User: A phenylalanine juts from a helix of the bacterial MmcQ-like protein, within the site this 94-residue minibinder is modelled to cover. What does such a surface ask of a binder?

Target sequence: MVNIDTFKQLALSFPGVEAQPHFEKTSYRVKKKIFATHAPDSHIVCVKLSEIDQSVFCAFDKTIIYPVDNKWGKQGWTLVDLKKIRKEMLKDLLATAYNCVGSKK

Starting binder: GDMSDAEFAAAANDEGAAAEEAAERERQTPEEVRADIRRLQRTFRRIMELHAEEGLDSPDVMRRARHFTRAFRKHLRKLSVRLARRIRQALASQ

Computed backbone of the complex, before any changes:
Amino acid sequence: MVNIDTFKQLALSFPGVEAQPHFEKTSYRVKKKIFATHAPDSHIVCVKLSEIDQSVFCAFDKTIIYPVDNKWGKQGWTLVDLKKIRKEMLKDLLATAYNCVGSKK
Amino acid sequence: GDMSDAEFAAAANDEGAAAEEAAERERQTPEEVRADIRRLQRTFRRIMELHAEEGLDSPDVMRRARHFTRAFRKHLRKLSVRLARRIRQALASQ
């Protein structure tokens, strides 16, 4: 279990990350691109992963890490249940999302 | 998901289109593909360690660990094919 404040701390821990509003949510951005978001009162957060990384992390446990249930899920947008995920895995997941979005692809 | 379609669309505009993402994968150098392979292998080891900590004597944990291993091997094959293609492309341009 990871509380929302720990999620925020981890998301902000990478170089060059800025937290910014995204509609009613908070977005975490690298090079102005979103790699993670959360709603203030939700234990479900959203991260952006490559196709391969999404499939690998979701294969760990689909009740914890799963694609958004629409076309955006196929674009790599992935939901994470903070009540179920371990901190070490969340850190790896966020680092992966940050690098996927922040690397000059 | 937590975000609406409009919120995802706005995020996608900041990041670029899915077509650009696919094109970018095609432009990877052999060294970049090799780095992706190493990163994927490290992730595999960490996730397998987490399954072991949960208790591999549990049928549910073992089922999830086996599923994860199959997914990992599938993606490793995809990256290996990509690496071979990038190497051939690099050799053809000499």

Model: Comparing each mutant with the best design so far gives some clues. All the structures and binding outcomes here are computational estimates, and none has been measured.

User: What happens with Arg39Phe/Arg64Met/Phe68Met in the binder?

Model: This mutant is predicted to impair binding. In the starting binder, Arg39 on helix 3 forms a salt bridge with target Asp53, while on helix 4, Arg64 grazes target Phe60 and Asp61, and Phe68 rests on target Val56 and Ala59. The mutant cannot be placed reliably, and no single swap can be blamed.

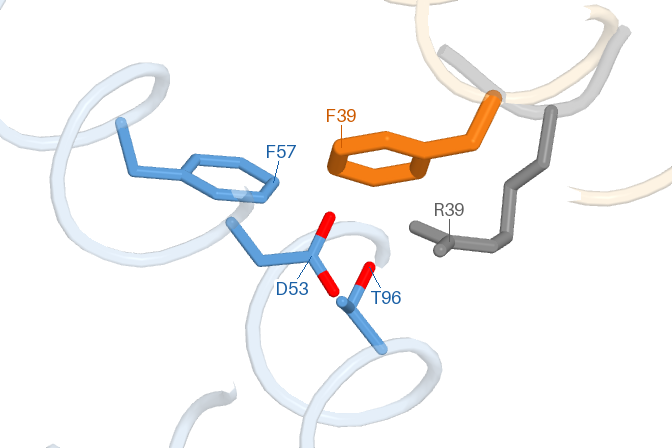
Arg39Phe overlaid on the earlier pose near target Asp53, Phe57 and Thr96, with the old side chain gray, the new one orange and target residues blue. In every panel, a dashed line is a polar contact in that particular model; some don't hold up in repeat predictions, and the text doesn't count them.

User: And Arg39Thr alone?

Model: It is predicted to be damaging, so Arg39 stays. The pose is again uncertain, but a short, neutral threonine cannot form a salt bridge with target Asp53, which plausibly explains the loss.

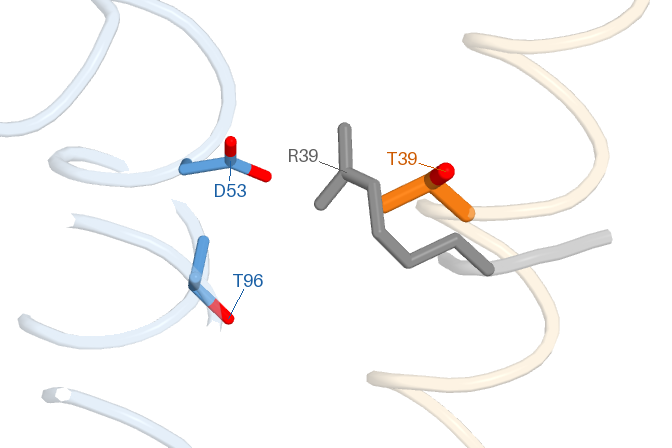
Arg39Thr beside target Asp53 and Thr96.

User: What about Phe68Ser?

Model: The swap is predicted to improve binding and is carried forward. The ring that lay against target Val56 and Ala59 gives way to a hydroxyl that hydrogen-bonds to the Ala59 backbone. Binder Arg64 gains a hydrogen bond to the backbone of target Phe60, and helix 3 trades some packing contacts for others. A smaller residue may let helix 4 settle closer.

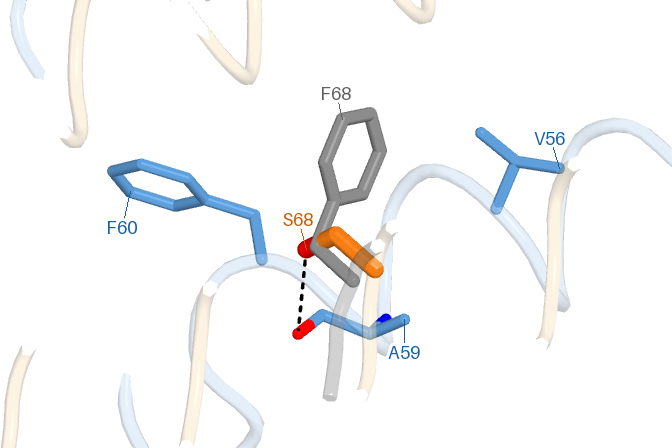
Phe68Ser with target Val56, Ala59 and Phe60.

User: How does Glu54Ile fare?

Model: It is inferior by the score. Glu54 on helix 3 only brushes target Phe60, whereas isoleucine packs against it, but binder Arg64 loses its hydrogen bond to that residue's backbone. The added nonpolar contact may not repay the lost bond.

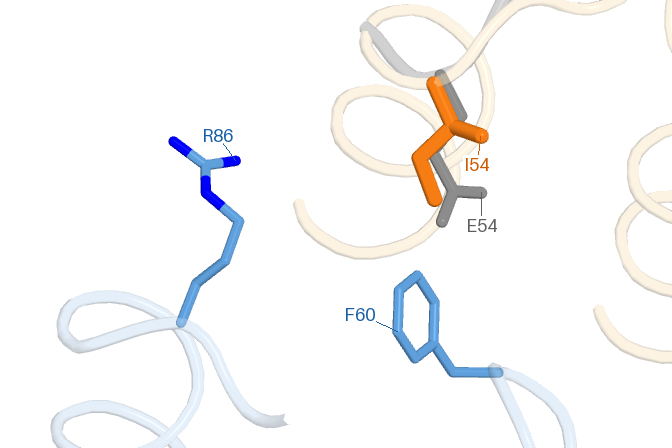
Glu54Ile near target Phe60 and Arg86.

User: What does Met3Asp/Ala12Tyr/Arg64Leu do?

Model: It is predicted to destabilize the complex severely, and no dependable pose emerges. Beforehand, binder Met3 skims target Lys25, and Ala12 on helix 1 skims target Arg29 and Ile34. Leucine cannot reproduce the salt bridge from Arg64 to target Asp61, and tyrosine might crowd helix 1, but these effects cannot be separated.

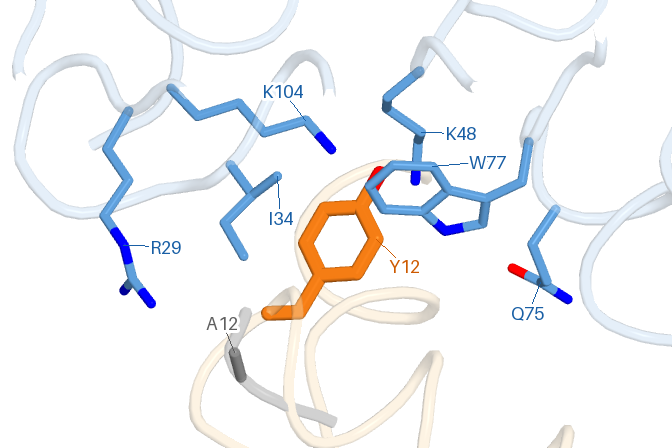
Ala12Tyr overlaid on the earlier pose, with target Arg29, Ile34 and Trp77 among its neighbours.

User: Does Arg46Lys make a difference?

Model: It is predicted to impair binding. Both side chains reach from helix 3 to form a salt bridge with target Asp92, and lysine also packs against it, so the contacts do not explain the decline.

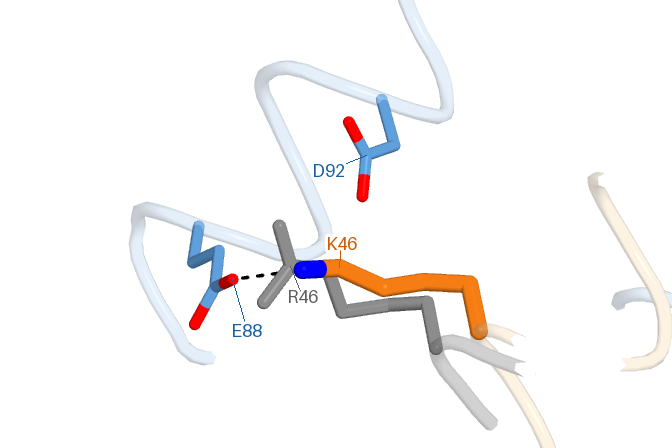
Arg46Lys with target Glu88 and Asp92.

User: What about Ser68Asn?

Model: This mutant is inferior by the score, and serine stays. Asparagine touches target Ala59 but hydrogen-bonds to the backbone of Val56 instead of Ala59. Polarity alone seems insufficient here, and serine's shorter reach may fit better.

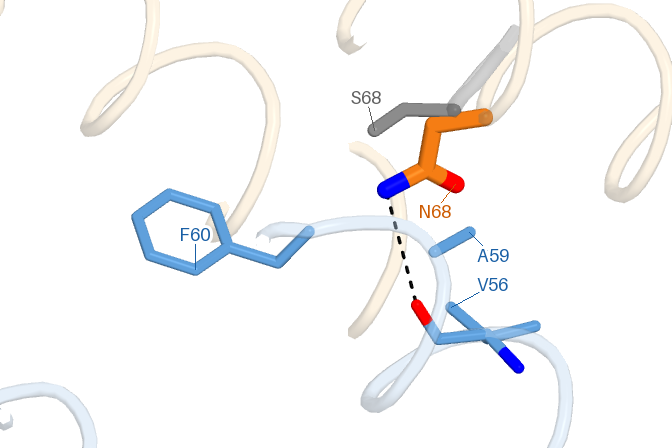
Ser68Asn beside target Val56, Ala59 and Phe60.

User: And Leu79Phe?

Model: The swap is predicted to destabilize the complex. Either residue on helix 4 lies against target Ile52, and binder Leu40 even regains contact with Ile52. The rigid ring may fit less comfortably, though the contacts show no clear cause.

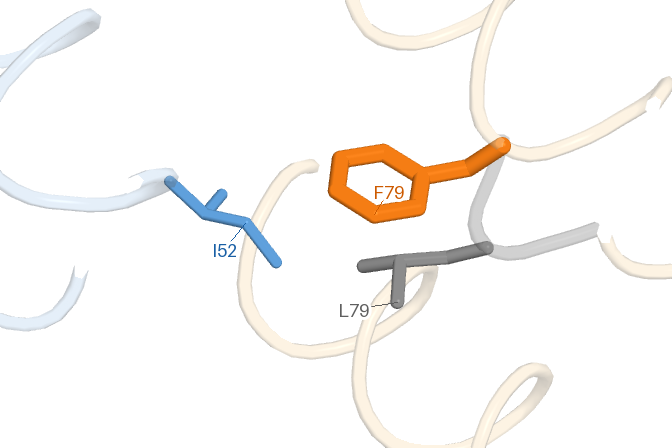
Leu79Phe next to target Ile52.

User: How does Ala9Gln/Arg39Pro/Arg64Ala compare?

Model: It is predicted to be very damaging, with no trustworthy placement on the target. It removes the arginines that pair with target Asp53 and Asp61, puts a helix-breaking proline in helix 3, and enlarges binder Ala9, which nestles against target Ile34 and Trp77. Any of these could contribute.

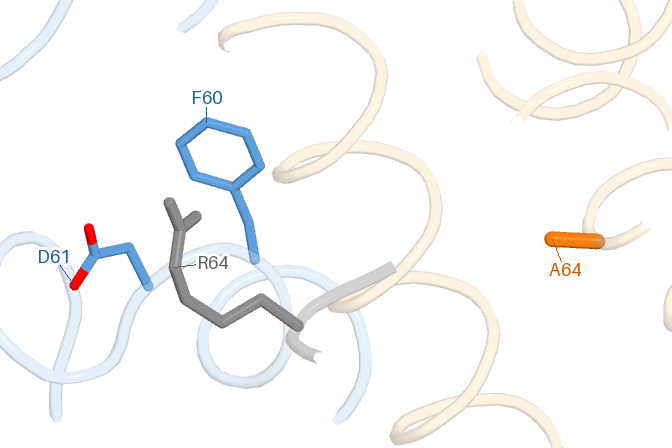
Arg64Ala overlaid on the earlier pose beside target Phe60 and Asp61.

User: What happens with His75Gln?

Model: It is predicted to improve binding greatly, and it joins Ser68 in the best design so far. Like histidine, glutamine on helix 4 touches target Ile52 and Ser55 and hydrogen-bonds to Ser55. It also reaches target Val56, while binder Leu40 regains Ile52. A flexible amide probably follows this helix surface more closely than a ring can.

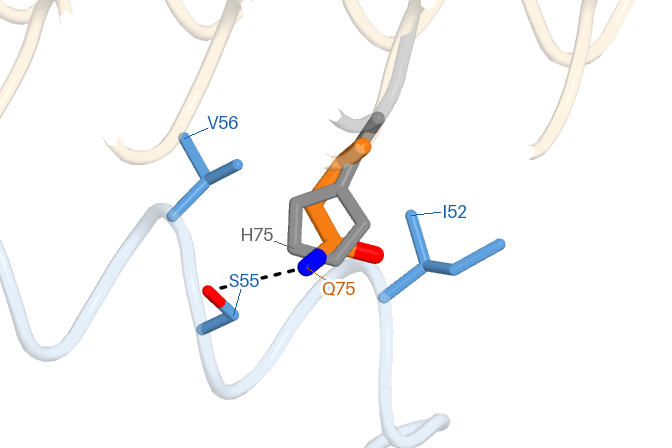
His75Gln with target Ile52, Ser55 and Val56.

User: And Asp2Pro?

Model: Proline is predicted to be tolerated, with no real gain, so it is not kept. Both residues in this terminal loop touch the target's Leu79. Binder His67 loses contact with target Ala59, apparently at little cost.

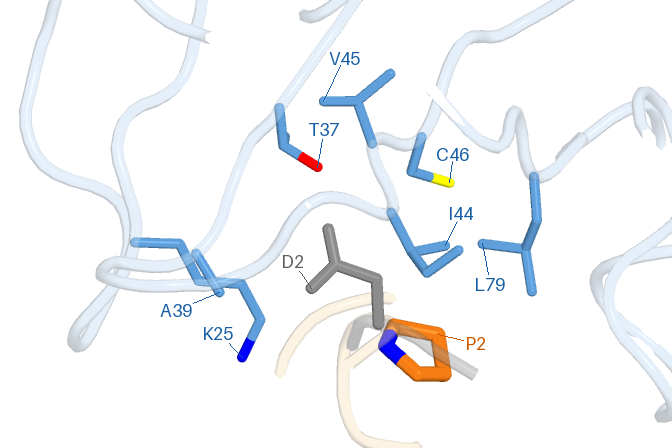
Asp2Pro among target residues including Lys25, Thr37 and Leu79.

User: What does Ala10Arg/Arg64Gly/Ser68Ala do?

Model: By the score, it is far inferior. Arg10 on helix 1 keeps alanine's contact with target Phe23 and adds His22, while binder Glu7 ends up near the like-charged target Glu24. Gly64 and Ala68 hardly reach the target, losing the salt bridge to Asp61 and the backbone hydrogen bonds to Phe60 and Ala59. Those losses are a likely cause, though no swap is isolated.

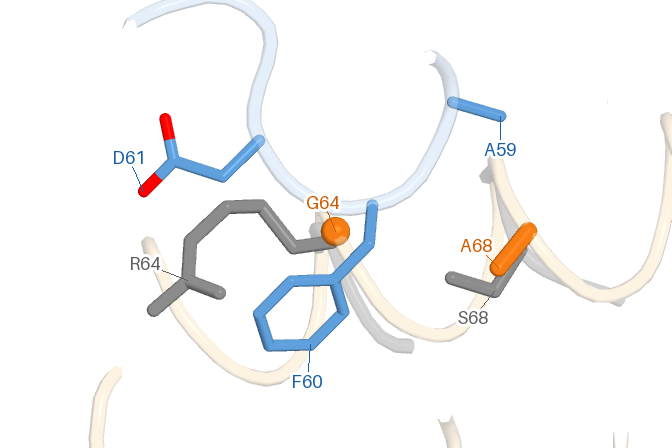
Arg64Gly/Ser68Ala with target Ala59, Phe60 and Asp61.

User: How about Asp14Gly/Leu50Val/Ala71Val?

Model: The combination is predicted to be advantageous, and all three swaps are carried forward. On helix 4, Val71 packs against target Ser55, Val56 and Ala59, which alanine scarcely reaches. On helix 3, Val50 keeps leucine's contacts with target Phe60, Arg86 and Met89 but drops Glu88. Loop position 14 has no lasting contact either way.

The pose also shifts: binder Met3 leaves target Lys25, Thr37 and Trp77, Asp5 pairs with Lys25, and Ala6 meets target Val68. Better filling at position 71 is a plausible reason, but the credit belongs to the set.

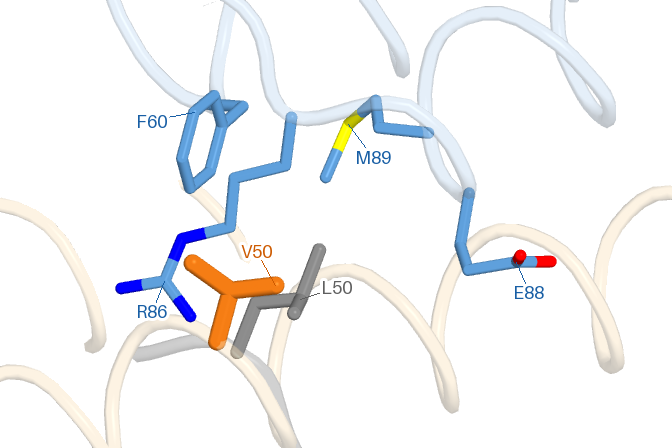
Leu50Val with target Phe60, Arg86, Glu88 and Met89.

User: What about Leu40Val?

Model: The score is about level, and leucine stays. The shorter valine on helix 3 largely withdraws from target Ile52 and Val56, and binder Val71 loses Val56 too. New contacts from binder Thr43 to Val56 and from Arg46 to target Met89 may compensate.

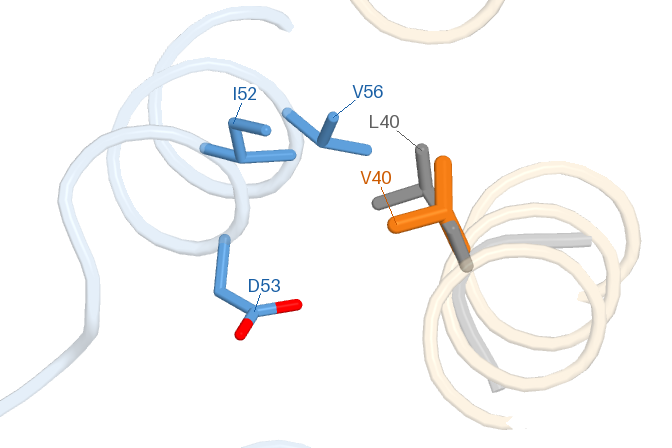
Leu40Val near target Ile52, Asp53 and Val56.

User: And Glu7Leu?

Model: It is predicted to be tolerated but is not adopted. Glu7 on helix 1 leans on target Trp72, whereas leucine finds no consistent partner, which suggests that this contact contributes little.

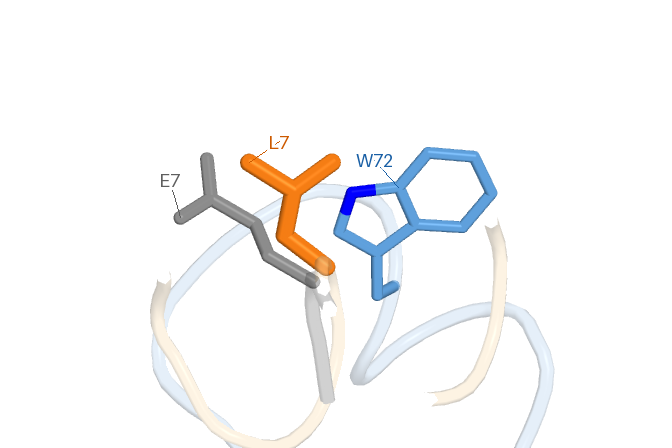
Glu7Leu with target Trp72.

User: How does Asp5Ala/Val50Met/Glu53His fare?

Model: Predicted binding is essentially unchanged, so the best design so far stands. Binder positions 5 and 53 lose their salt bridges to target Lys25 and Arg86, and Met50 touches target Glu88 in place of Arg86. Gains elsewhere may offset this, including a restored hydrogen bond from binder Arg64 to the backbone of target Phe60.

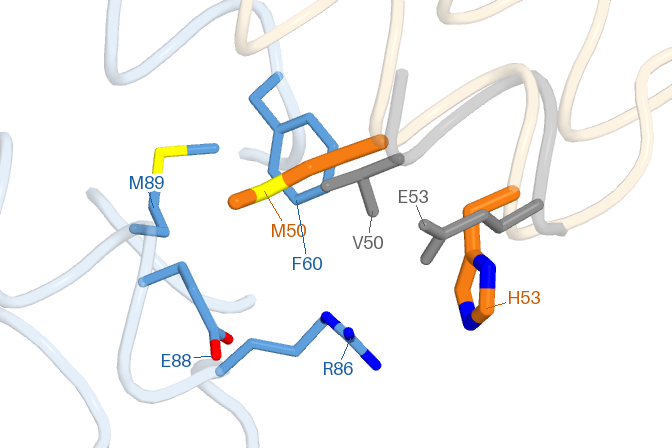
Val50Met/Glu53His beside target Phe60, Arg86, Glu88 and Met89.

User: What happens with Ser4Gln/His51Leu/Gln75Met?

Model: This mutant is neither superior nor inferior by the score, and is set aside. Loop position 4 stays at the fringe, and Leu51 on helix 3 covers target Phe60 as histidine does. Met75 matches glutamine's contacts with target Ile52, Ser55 and Val56. Glutamine no longer hydrogen-bonds to Ser55 in the shifted pose, so a flexible, unbranched shape may matter more than polarity.

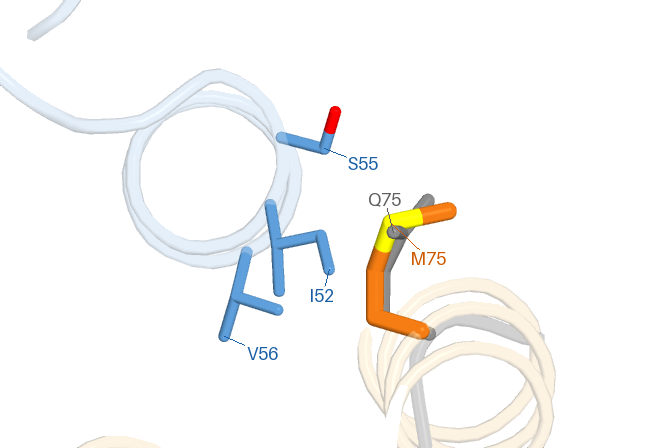
Gln75Met with target Ile52, Ser55 and Val56.

User: And Ala6Tyr?

Model: The swap is predicted to be tolerated, without benefit, so alanine stays. Ala6 on helix 1 tucks against target Val68, Trp72 and Trp77, while tyrosine lies on target Phe23 instead. This helix may have several comparable ways to sit.

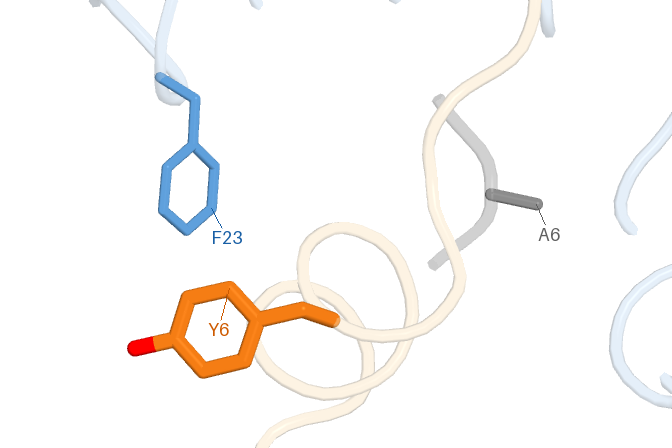
Ala6Tyr near target Phe23, with the old binder overlaid on the new pose.

User: Which design comes out best overall?

Model: The one carrying Asp14Gly/Leu50Val/Phe68Ser/Ala71Val/His75Gln. It is far superior to the start by the score, and its interface is predicted with confidence.

Its sequence: GDMSDAEFAAAANGEGAAAEEAAERERQTPEEVRADIRRLQRTFRRIMEVHAEEGLDSPDVMRRARHSTRVFRKQLRKLSVRLARRIRQALASQ

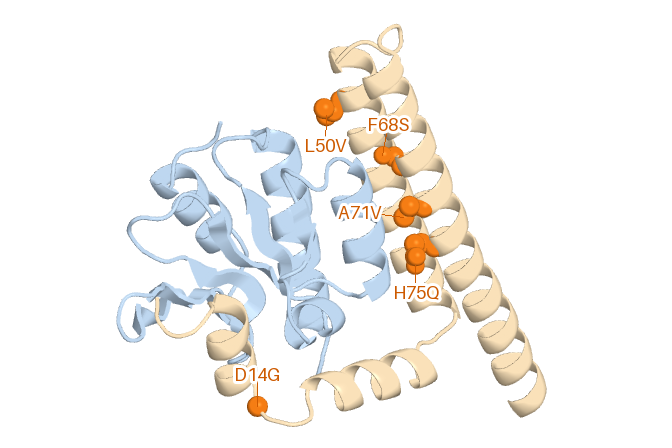
The whole final complex, with the target pale blue, the binder pale orange and side chains that differ from the start as orange spheres.

User: So what does this target want from a binder?

Model: The predictions favor a close fit of binder helices 3 and 4 along the target helix from Ile52 to Phe60. On helix 4, that means a small hydrogen-bonding serine at 68, a flexible side chain such as glutamine at 75, leucine at 79 and possibly valine at 71. Aromatic rings fare worse at 68, 75 and 79. On helix 3, Leu40, Ile47 and Val50 supply nonpolar packing, with some latitude at 40 and 50.

Around that core, the predictions favor binder arginines at 39 and 46, facing target Asp53 and Asp92. Arg64, facing target Asp61, probably belongs with them, though it changes only alongside other swaps. The binder's opening loop and helix 1 are more forgiving at positions 2, 6 and 7. Avoid stripping out those arginines, lengthening Ser68, or adding hydrophobic contact at the expense of a hydrogen bond to the target's backbone.